Client: My nanobody is modelled over a patch of short helices, loops and a strand on a Bacteroides endonuclease/exonuclease/phosphatase family protein.

The target sequence is: MKNGDFGLSETPDSIGKKGWDAACERIVTWAVLKDKVSGREIAAFNTHFDHVGKVARRESAVLILEKIKQMAGDLPVIVIGDFNGTVDSEPVTVLTEGGMKNACVTAKVAYGPTWSFHDFGRIPVEKRRLIDFIFIKGAVEVERYRTIDDKPDNGYLSDHVPVMAILKL

The starting binder is: EVQLVESGGGLVQAGGSLRLFCAASGFTISDEVFAWLRQAPGKRREWVALISRSGLPLYADSVKDRFTISRDNAKNTVSLQMNSLKPEDTAIYFCARYDFGNFDLWGQGTQVTVSS

Computed backbone of the complex, before any changes:
């Protein structure tokens, strides 16, 4: 099974470098996964874009598209993570204009709130933003999409709610 | 012939409201993704609202809580309710069908002008 990582920077092969105007060192982790039932393979990429650097977020999306071309070939692709940008932001529009589908846009059926970040509930519902996404490319469809706002009786598990997609290969 | 036609634009005072309509003909809007985009003089076109395949509305930060996108499958229309309008909202507004990061069908645009 093929896997690896790369840095979100001008020198992706050098892990641990801040890229462009980033506040943090950021990486992408990736793997080719095999569906045990169908035998079909999928390339999965997981990341967390920088929260400060606008150039870094844009260039990170560009770099991911380049890496997909190099490493995934004709395989279906999933890119998941916290992109620190809304659906209209450059990192998201770079990915979708580069041929990726946003799961929350293309799903046949969707449930849950239209936000992911709530800062442990401190942000009023009407101010909350969707900044976590699942993108797909290739021979894969989004059957269902959901943000999961279930929580313990009097607490939060995270300052984000999970996003989930059920895909058909 | 497949087309989108916008209407409802006009001149309005700051703080006022307008509703834009996008009528589709030659195809059914159900299960399609639509967006409203705008282009102010001297600026690049930007999208402001999108309604997903499943009917989820998504908004640009600049218009969130002031604009509402909706779909009426029976009338084959998409609409944009614009409240609390600001001079910065002055632009030509376009309705477009969205597919794979591309807008493959566009309306002609309708002018919205917000005076101070």
């Amino acid at each position: 099974m093929k896997n690896g990582d790369f840095g979100l920077s001008e020198t992706p092969d050098s892990i641990g470098k801040k890229g462009w105007d980033a506040a943090c060192e950021r990486i992408v982790t990736w793997a080719v996964l095999k569906d045990k039932v169908s035998g079909r393979e999928i390339a999965a990429f997981n990341t967390h874009f920088d929260h400060v650097g606008k150039v870094a977020r844009r260039e990170s999306a560009v770099l991911i598209l380049e890496k997909i071309k190099q490493m995934a070939g004709d395989l279906p692709v999933i890119v998941i993570g916290d992109f620190n940008g809304t659906v209209d932001s450059e990192p998201v529009t770079v990915l979708t204009e580069g041929g990726m589908k946003n799961a929350c846009v293309t799903a046949k059926v969707a449930y849950g709130p239209t936000w992911s970040f709530h800062d442990f509930g401190r942000i009023p519902v009407e101010k909350r933003r969707l900044i976590d996404f699942i993108f797909i490319k290739g021979a894969v469809e989004v059957e269902r999409y959901r943000t999961i706002d279930d929580k313990p009786d009097n607490g939060y598990l995270s300052d984000h709610v999970p996003v989930m997609a059920i895909l058909k290969l | 012939e497949v087309q989108l036609v916008e209407s409802g634009g006009g001149l309005v005072q700051a703080g006022g409201s307008l509703r834009l309509f996008c009528a589709a003909s030659g195809f059914t809007i159900s299960d399609e993704v639509f967006a409203w985009l705008r282009q102010a003089p001297g600026k690049r076109r930007e999208w402001v609202a999108l309604i997903s395949r499943s009917g989820l509305p998504l908004y640009a930060d600049s218009v969130k809580d002031r604009f509402t996108i909706s779909r009426d499958n029976a009338k084959n229309t998409v609409s944009l309710q614009m409240n609390s309008l600001k001079p910065e909202d002055t632009a030509i507004y376009f309705c477009a069908r969205y597919d794979f990061g591309n807008f493959d069908l566009w309306g002609q645009g309708t002018q919205v002008t917000v005076s101070s």

Numbering is sequential along each chain, not by an antibody scheme. What holds them together?

Consultant: All structures and binding effects here are computed, not measured. The binder's CDR2 lies along target V105 to T114, CDR1 also touches V105, and CDR3 reaches T96, K101 and V105. The framework meets target V87, D88, R128 and R129. Each step is compared with the parent sequence, the best design so far.

Client: Binder V33, in CDR1, rests against target V105. Tell me if V33D compromises predicted binding.

Consultant: Yes, severely, and no reliable pose emerges. Burying a carboxylate against valine probably costs hydration with nothing in return. V33 stays.

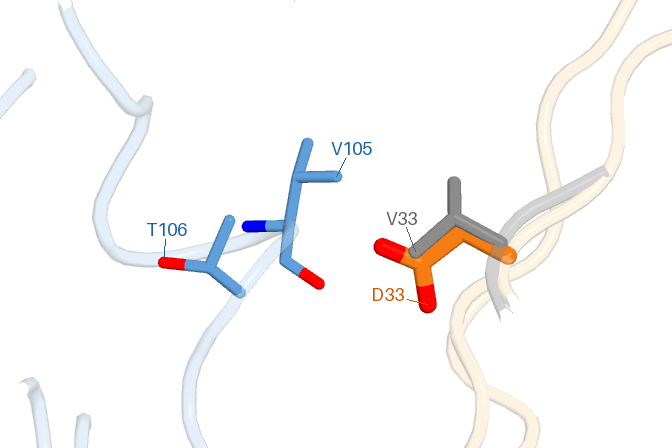
V33D laid onto the parent's pose near target V105 and T106, with the old side chain gray, the new one orange and target residues blue. Each close-up shows one of several predicted models, with close polar atoms joined by dashes; the discussion ignores those that don't recur across predictions.

Client: Binder P57, in CDR2, only grazes target T114. Does P57D weaken or strengthen binding?

Consultant: It is predicted to weaken it, with the placement now uncertain. So faint a contact doesn't explain the loss, and the swap is dropped.

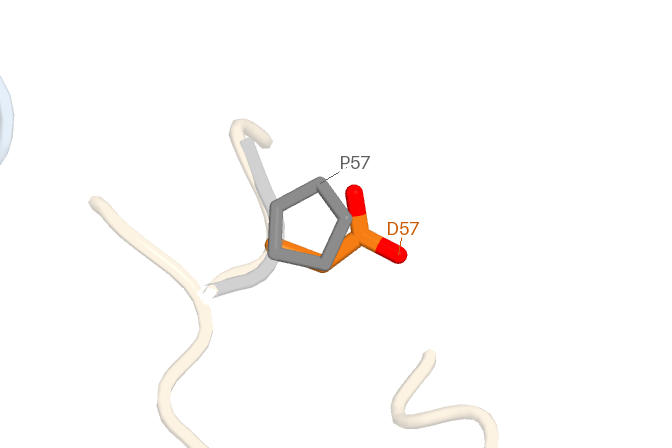
P57D, with no target residue close enough to draw.

Client: Answer with up, down, or flat: what does P57T, at that same proline by target T114, do to predicted binding?

Consultant: Down, again without a dependable pose. Since charged and neutral replacements both lose, proline's rigid backbone may be shaping CDR2. P57 stays.

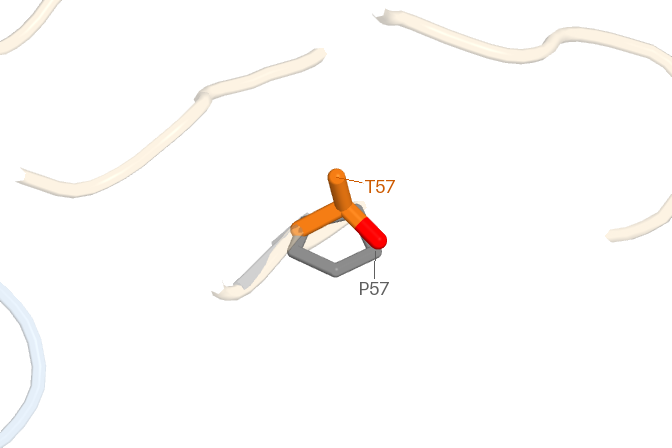
P57T, with no target residue within drawing range.

Client: Binder F100, in CDR3, leans on target K101. Tell me if F100D compromises binding.

Consultant: It doesn't; the prediction is stronger. D100 forms a salt bridge with target K101, and a small, charged side chain probably suits that neighbor better than a ring. F100D joins the parent sequence.

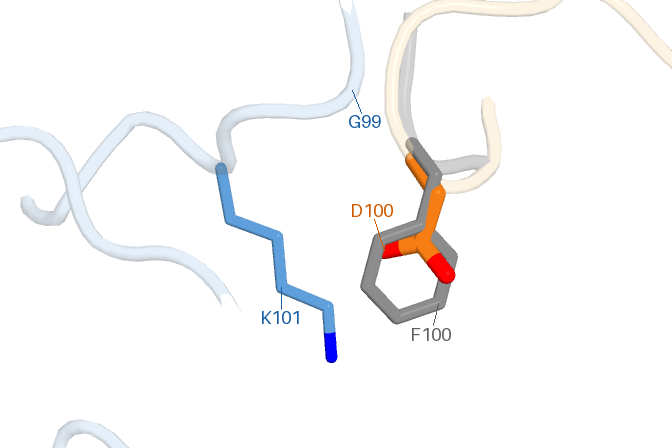
F100D beside target G99 and K101.

Client: Binder L50, in CDR2, contacts target V105, while binder G101, in CDR3, brushes target T96 and E97. Does L50Y/G101S weaken or strengthen binding?

Consultant: It weakens predicted binding greatly, leaving no trustworthy pose. Tyrosine may crowd target V105, but the two effects can't be separated. Neither swap is kept.

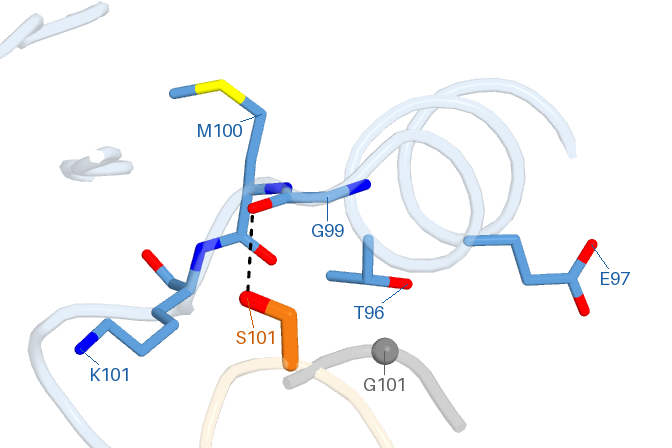
G101S near target T96, E97 and G99 to K101.

Client: Binder L50 and CDR3's Y98 both touch target V105. Up, down, or flat for L50R/Y98F?

Consultant: Far down in the prediction, with no settled placement. Arginine brings charge to a nonpolar contact, and phenylalanine lacks tyrosine's hydroxyl. Either could matter, and both are discarded.

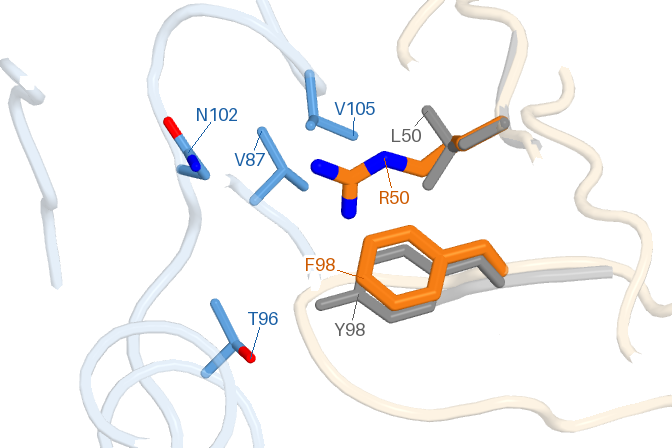
L50R/Y98F laid onto the parent's pose near target V87, T96, N102 and V105.

Client: Binder L58, in CDR2, sits against target V87, and binder G101 skims target T96 and E97. Tell me if L58Y/G101L compromises binding.

Consultant: Yes, predicted binding falls sharply and the pose is uncertain. Tyrosine might fit poorly beside target V87, though the new leucine could also contribute. The parent sequence stands.

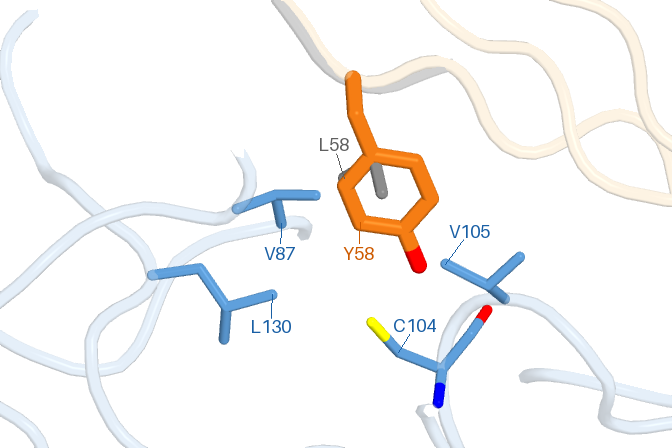
L58Y laid onto the parent's pose among target V87, C104, V105 and L130.

Client: Binder L56, in CDR2, lies on target T114. Does L56W weaken or strengthen binding?

Consultant: Neither; the prediction is about steady. W56 touches target C104, A110, Y111, T114, L130 and Y145, and hydrogen-bonds to the G112 backbone. Binder R53 and S54 gain hydrogen bonds to the backbone of target T106 and A110, respectively, but binder S52 and R53 lose their contacts with V105. The ring seems to fit by shifting the loop, so gains and losses may cancel. L56 stays.

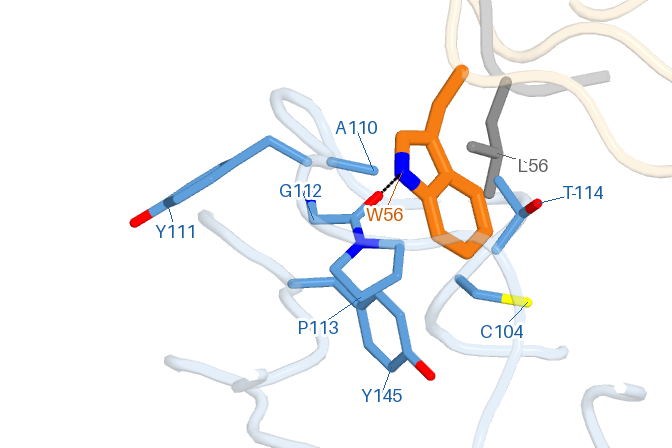
L56W among target C104, A110 to T114 and Y145.

Client: Up, down, or flat for L58E, replacing the binder leucine against target V87?

Consultant: Steeply down, as modelled, with no convincing pose. This lone swap suggests that the greasy surface around target V87 needs a nonpolar partner. L58 stays.

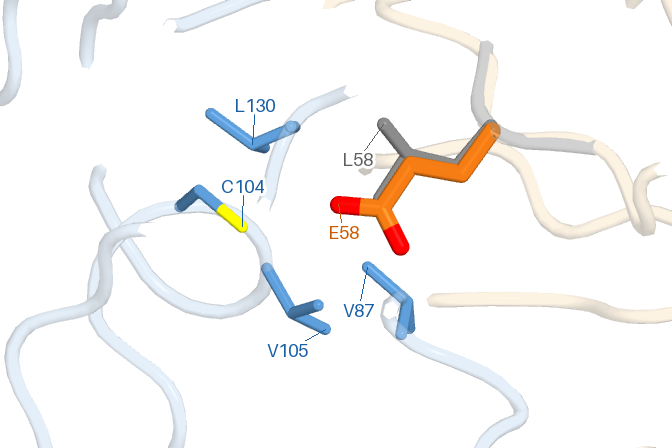
L58E laid onto the parent's pose near target V87, C104, V105 and L130.

Client: Binder G101 hardly reaches target T96 and E97. Tell me if G101H compromises binding.

Consultant: It doesn't; predicted binding strengthens greatly. H101 hydrogen-bonds to the backbone of target T96 and M100 and nestles against G99 and M100. Binder D100 trades its salt bridge for a hydrogen bond to target T106, whose backbone also bonds to binder R53. Histidine probably fills vacant space while pairing with exposed backbone. The earlier serine and leucine here came with other swaps, so their own effects are unknown. G101H enters the parent sequence.

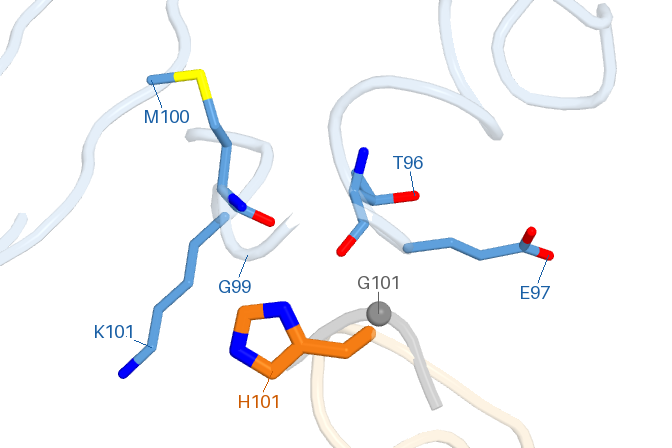
G101H beside target T96, E97 and G99 to K101.

Client: In CDR2, binder S54 touches target V109 and A110 and shares a backbone hydrogen bond with A107, while binder L56 meets target T114. Does S54A/L56R weaken or strengthen binding?

Consultant: Neither; it is expected to hold roughly level. A54 retains serine's contacts and adds target K108. R56 touches target A110 and T114 and hydrogen-bonds to the G112 and P113 backbone. As with tryptophan, extra contacts bring no clear gain, perhaps because this edge is forgiving. Neither swap carries forward.

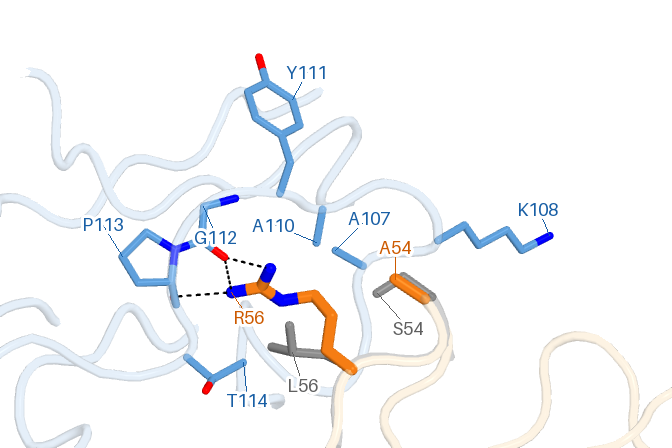
S54A/L56R along target A107, K108 and A110 to T114.

Client: Up, down, or flat for L50F alone, where the binder's leucine meets target V105?

Consultant: The prediction is far down, and no stable placement appears. Phenylalanine is nonpolar too, so size or shape is the likely problem, which also fits the variants carrying tyrosine and arginine here. L50 stays.

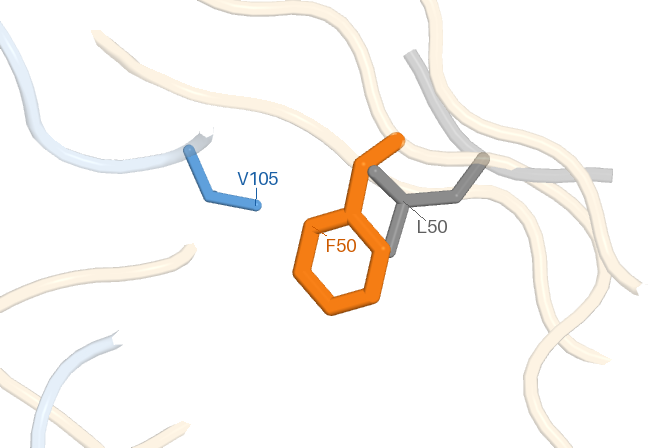
L50F next to target V105.

Client: Binder V33 and CDR2's S52 both press on target V105. Tell me if V33I/S52A compromises binding.

Consultant: It doesn't; modelled binding improves. Both new residues still contact target V105, and binder L56 now reaches target A110. An added carbon and a removed hydroxyl plausibly give V105 a snugger, less polar socket, though neither swap can be credited alone. Both join the parent sequence.

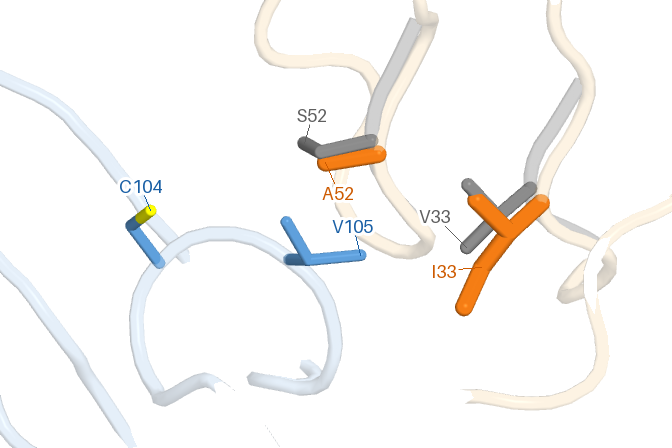
V33I/S52A beside target C104 and V105.

Client: Binder Y98 hydrogen-bonds to target T96 and covers V105. Does Y98S weaken or strengthen binding?

Consultant: It is predicted to weaken it greatly. S98 keeps no consistent contact with the target. Serine has a hydroxyl, but apparently lacks the reach for T96 and the bulk to cover V105. Y98 stays.

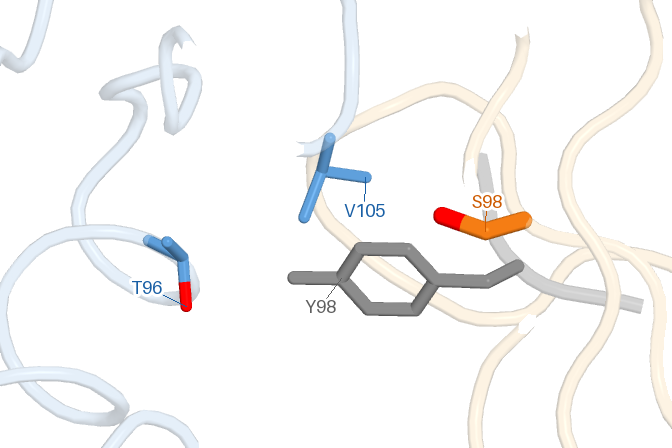
Y98S with target T96 and V105.

Client: Binder D100 touches target K101 and hydrogen-bonds to T106. Up, down, or flat for D100Y?

Consultant: Down, by the prediction. Y100 contacts both target residues, but the hydrogen bond is gone. Aspartate has now outdone two aromatics, suggesting this spot prefers a compact, negatively charged acceptor, even without the salt bridge. D100 stays.

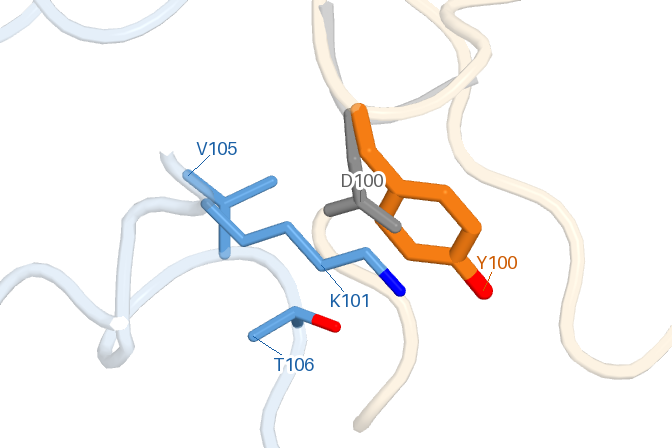
D100Y near target K101, V105 and T106.

Client: Binder I33 sits on target V105. Tell me if I33K compromises binding.

Consultant: Yes, the predicted loss is large. K33 instead forms a salt bridge with target D159, outside the usual site, while binder S54 and Y98 lose their hydrogen bonds to target A107 and T96. The binder seems displaced. Together with V33D, this suggests that neither charge suits position 33, so I33 stays.

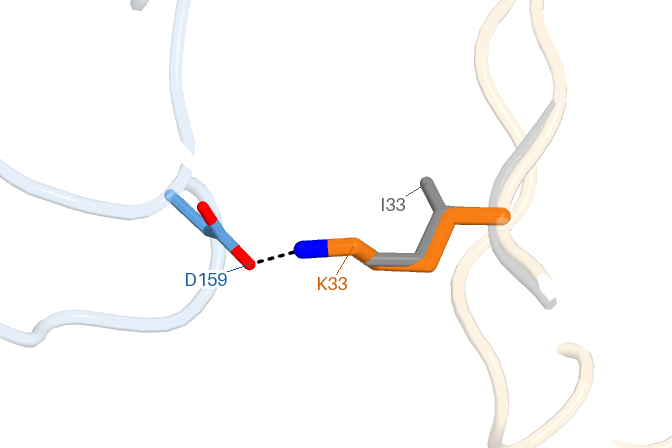
I33K near target D159, with the old binder laid onto the new pose.

Client: Which design comes out best overall?

Consultant: The one carrying V33I/S52A/F100D/G101H, predicted to bind far better than the start, with a confidently modelled interface.

Its sequence is: EVQLVESGGGLVQAGGSLRLFCAASGFTISDEIFAWLRQAPGKRREWVALIARSGLPLYADSVKDRFTISRDNAKNTVSLQMNSLKPEDTAIYFCARYDDHNFDLWGQGTQVTVSS

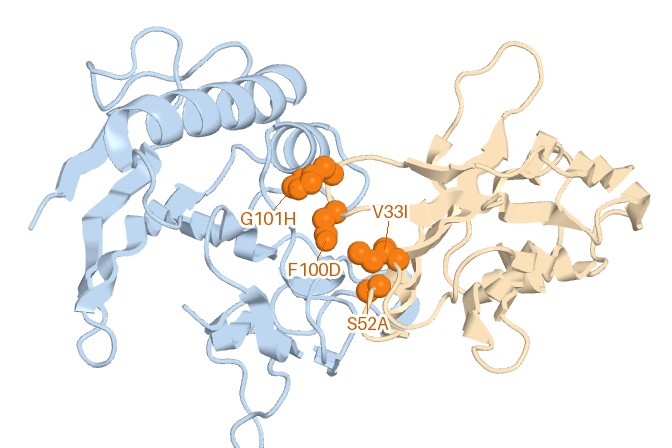
The whole final complex, with the target pale blue, the binder pale orange and the changed side chains as orange spheres.

Client: What does this target want from a binder?

Consultant: The predictions favor a close-fitting, nonpolar socket for target V105, built from binder I33, L50, A52 and the Y98 ring, plus binder L58 against target V87. Around that core they favor polar partners: binder Y98 for target T96, binder D100 by target K101 and T106, and binder H101 for the backbone of target T96 and M100. Binder R53 and S54 bond along the target's V105 to A107 backbone, and the framework's W47 and D61 meet target V87 and R129, though these contacts' importance isn't isolated.

Binder positions 54 and 56 look tolerant, with little to gain from the swaps tried. The predictions argue against charge at 33 or 58, bulkier side chains at 50, shrinking Y98, aromatics at 100, and replacing P57.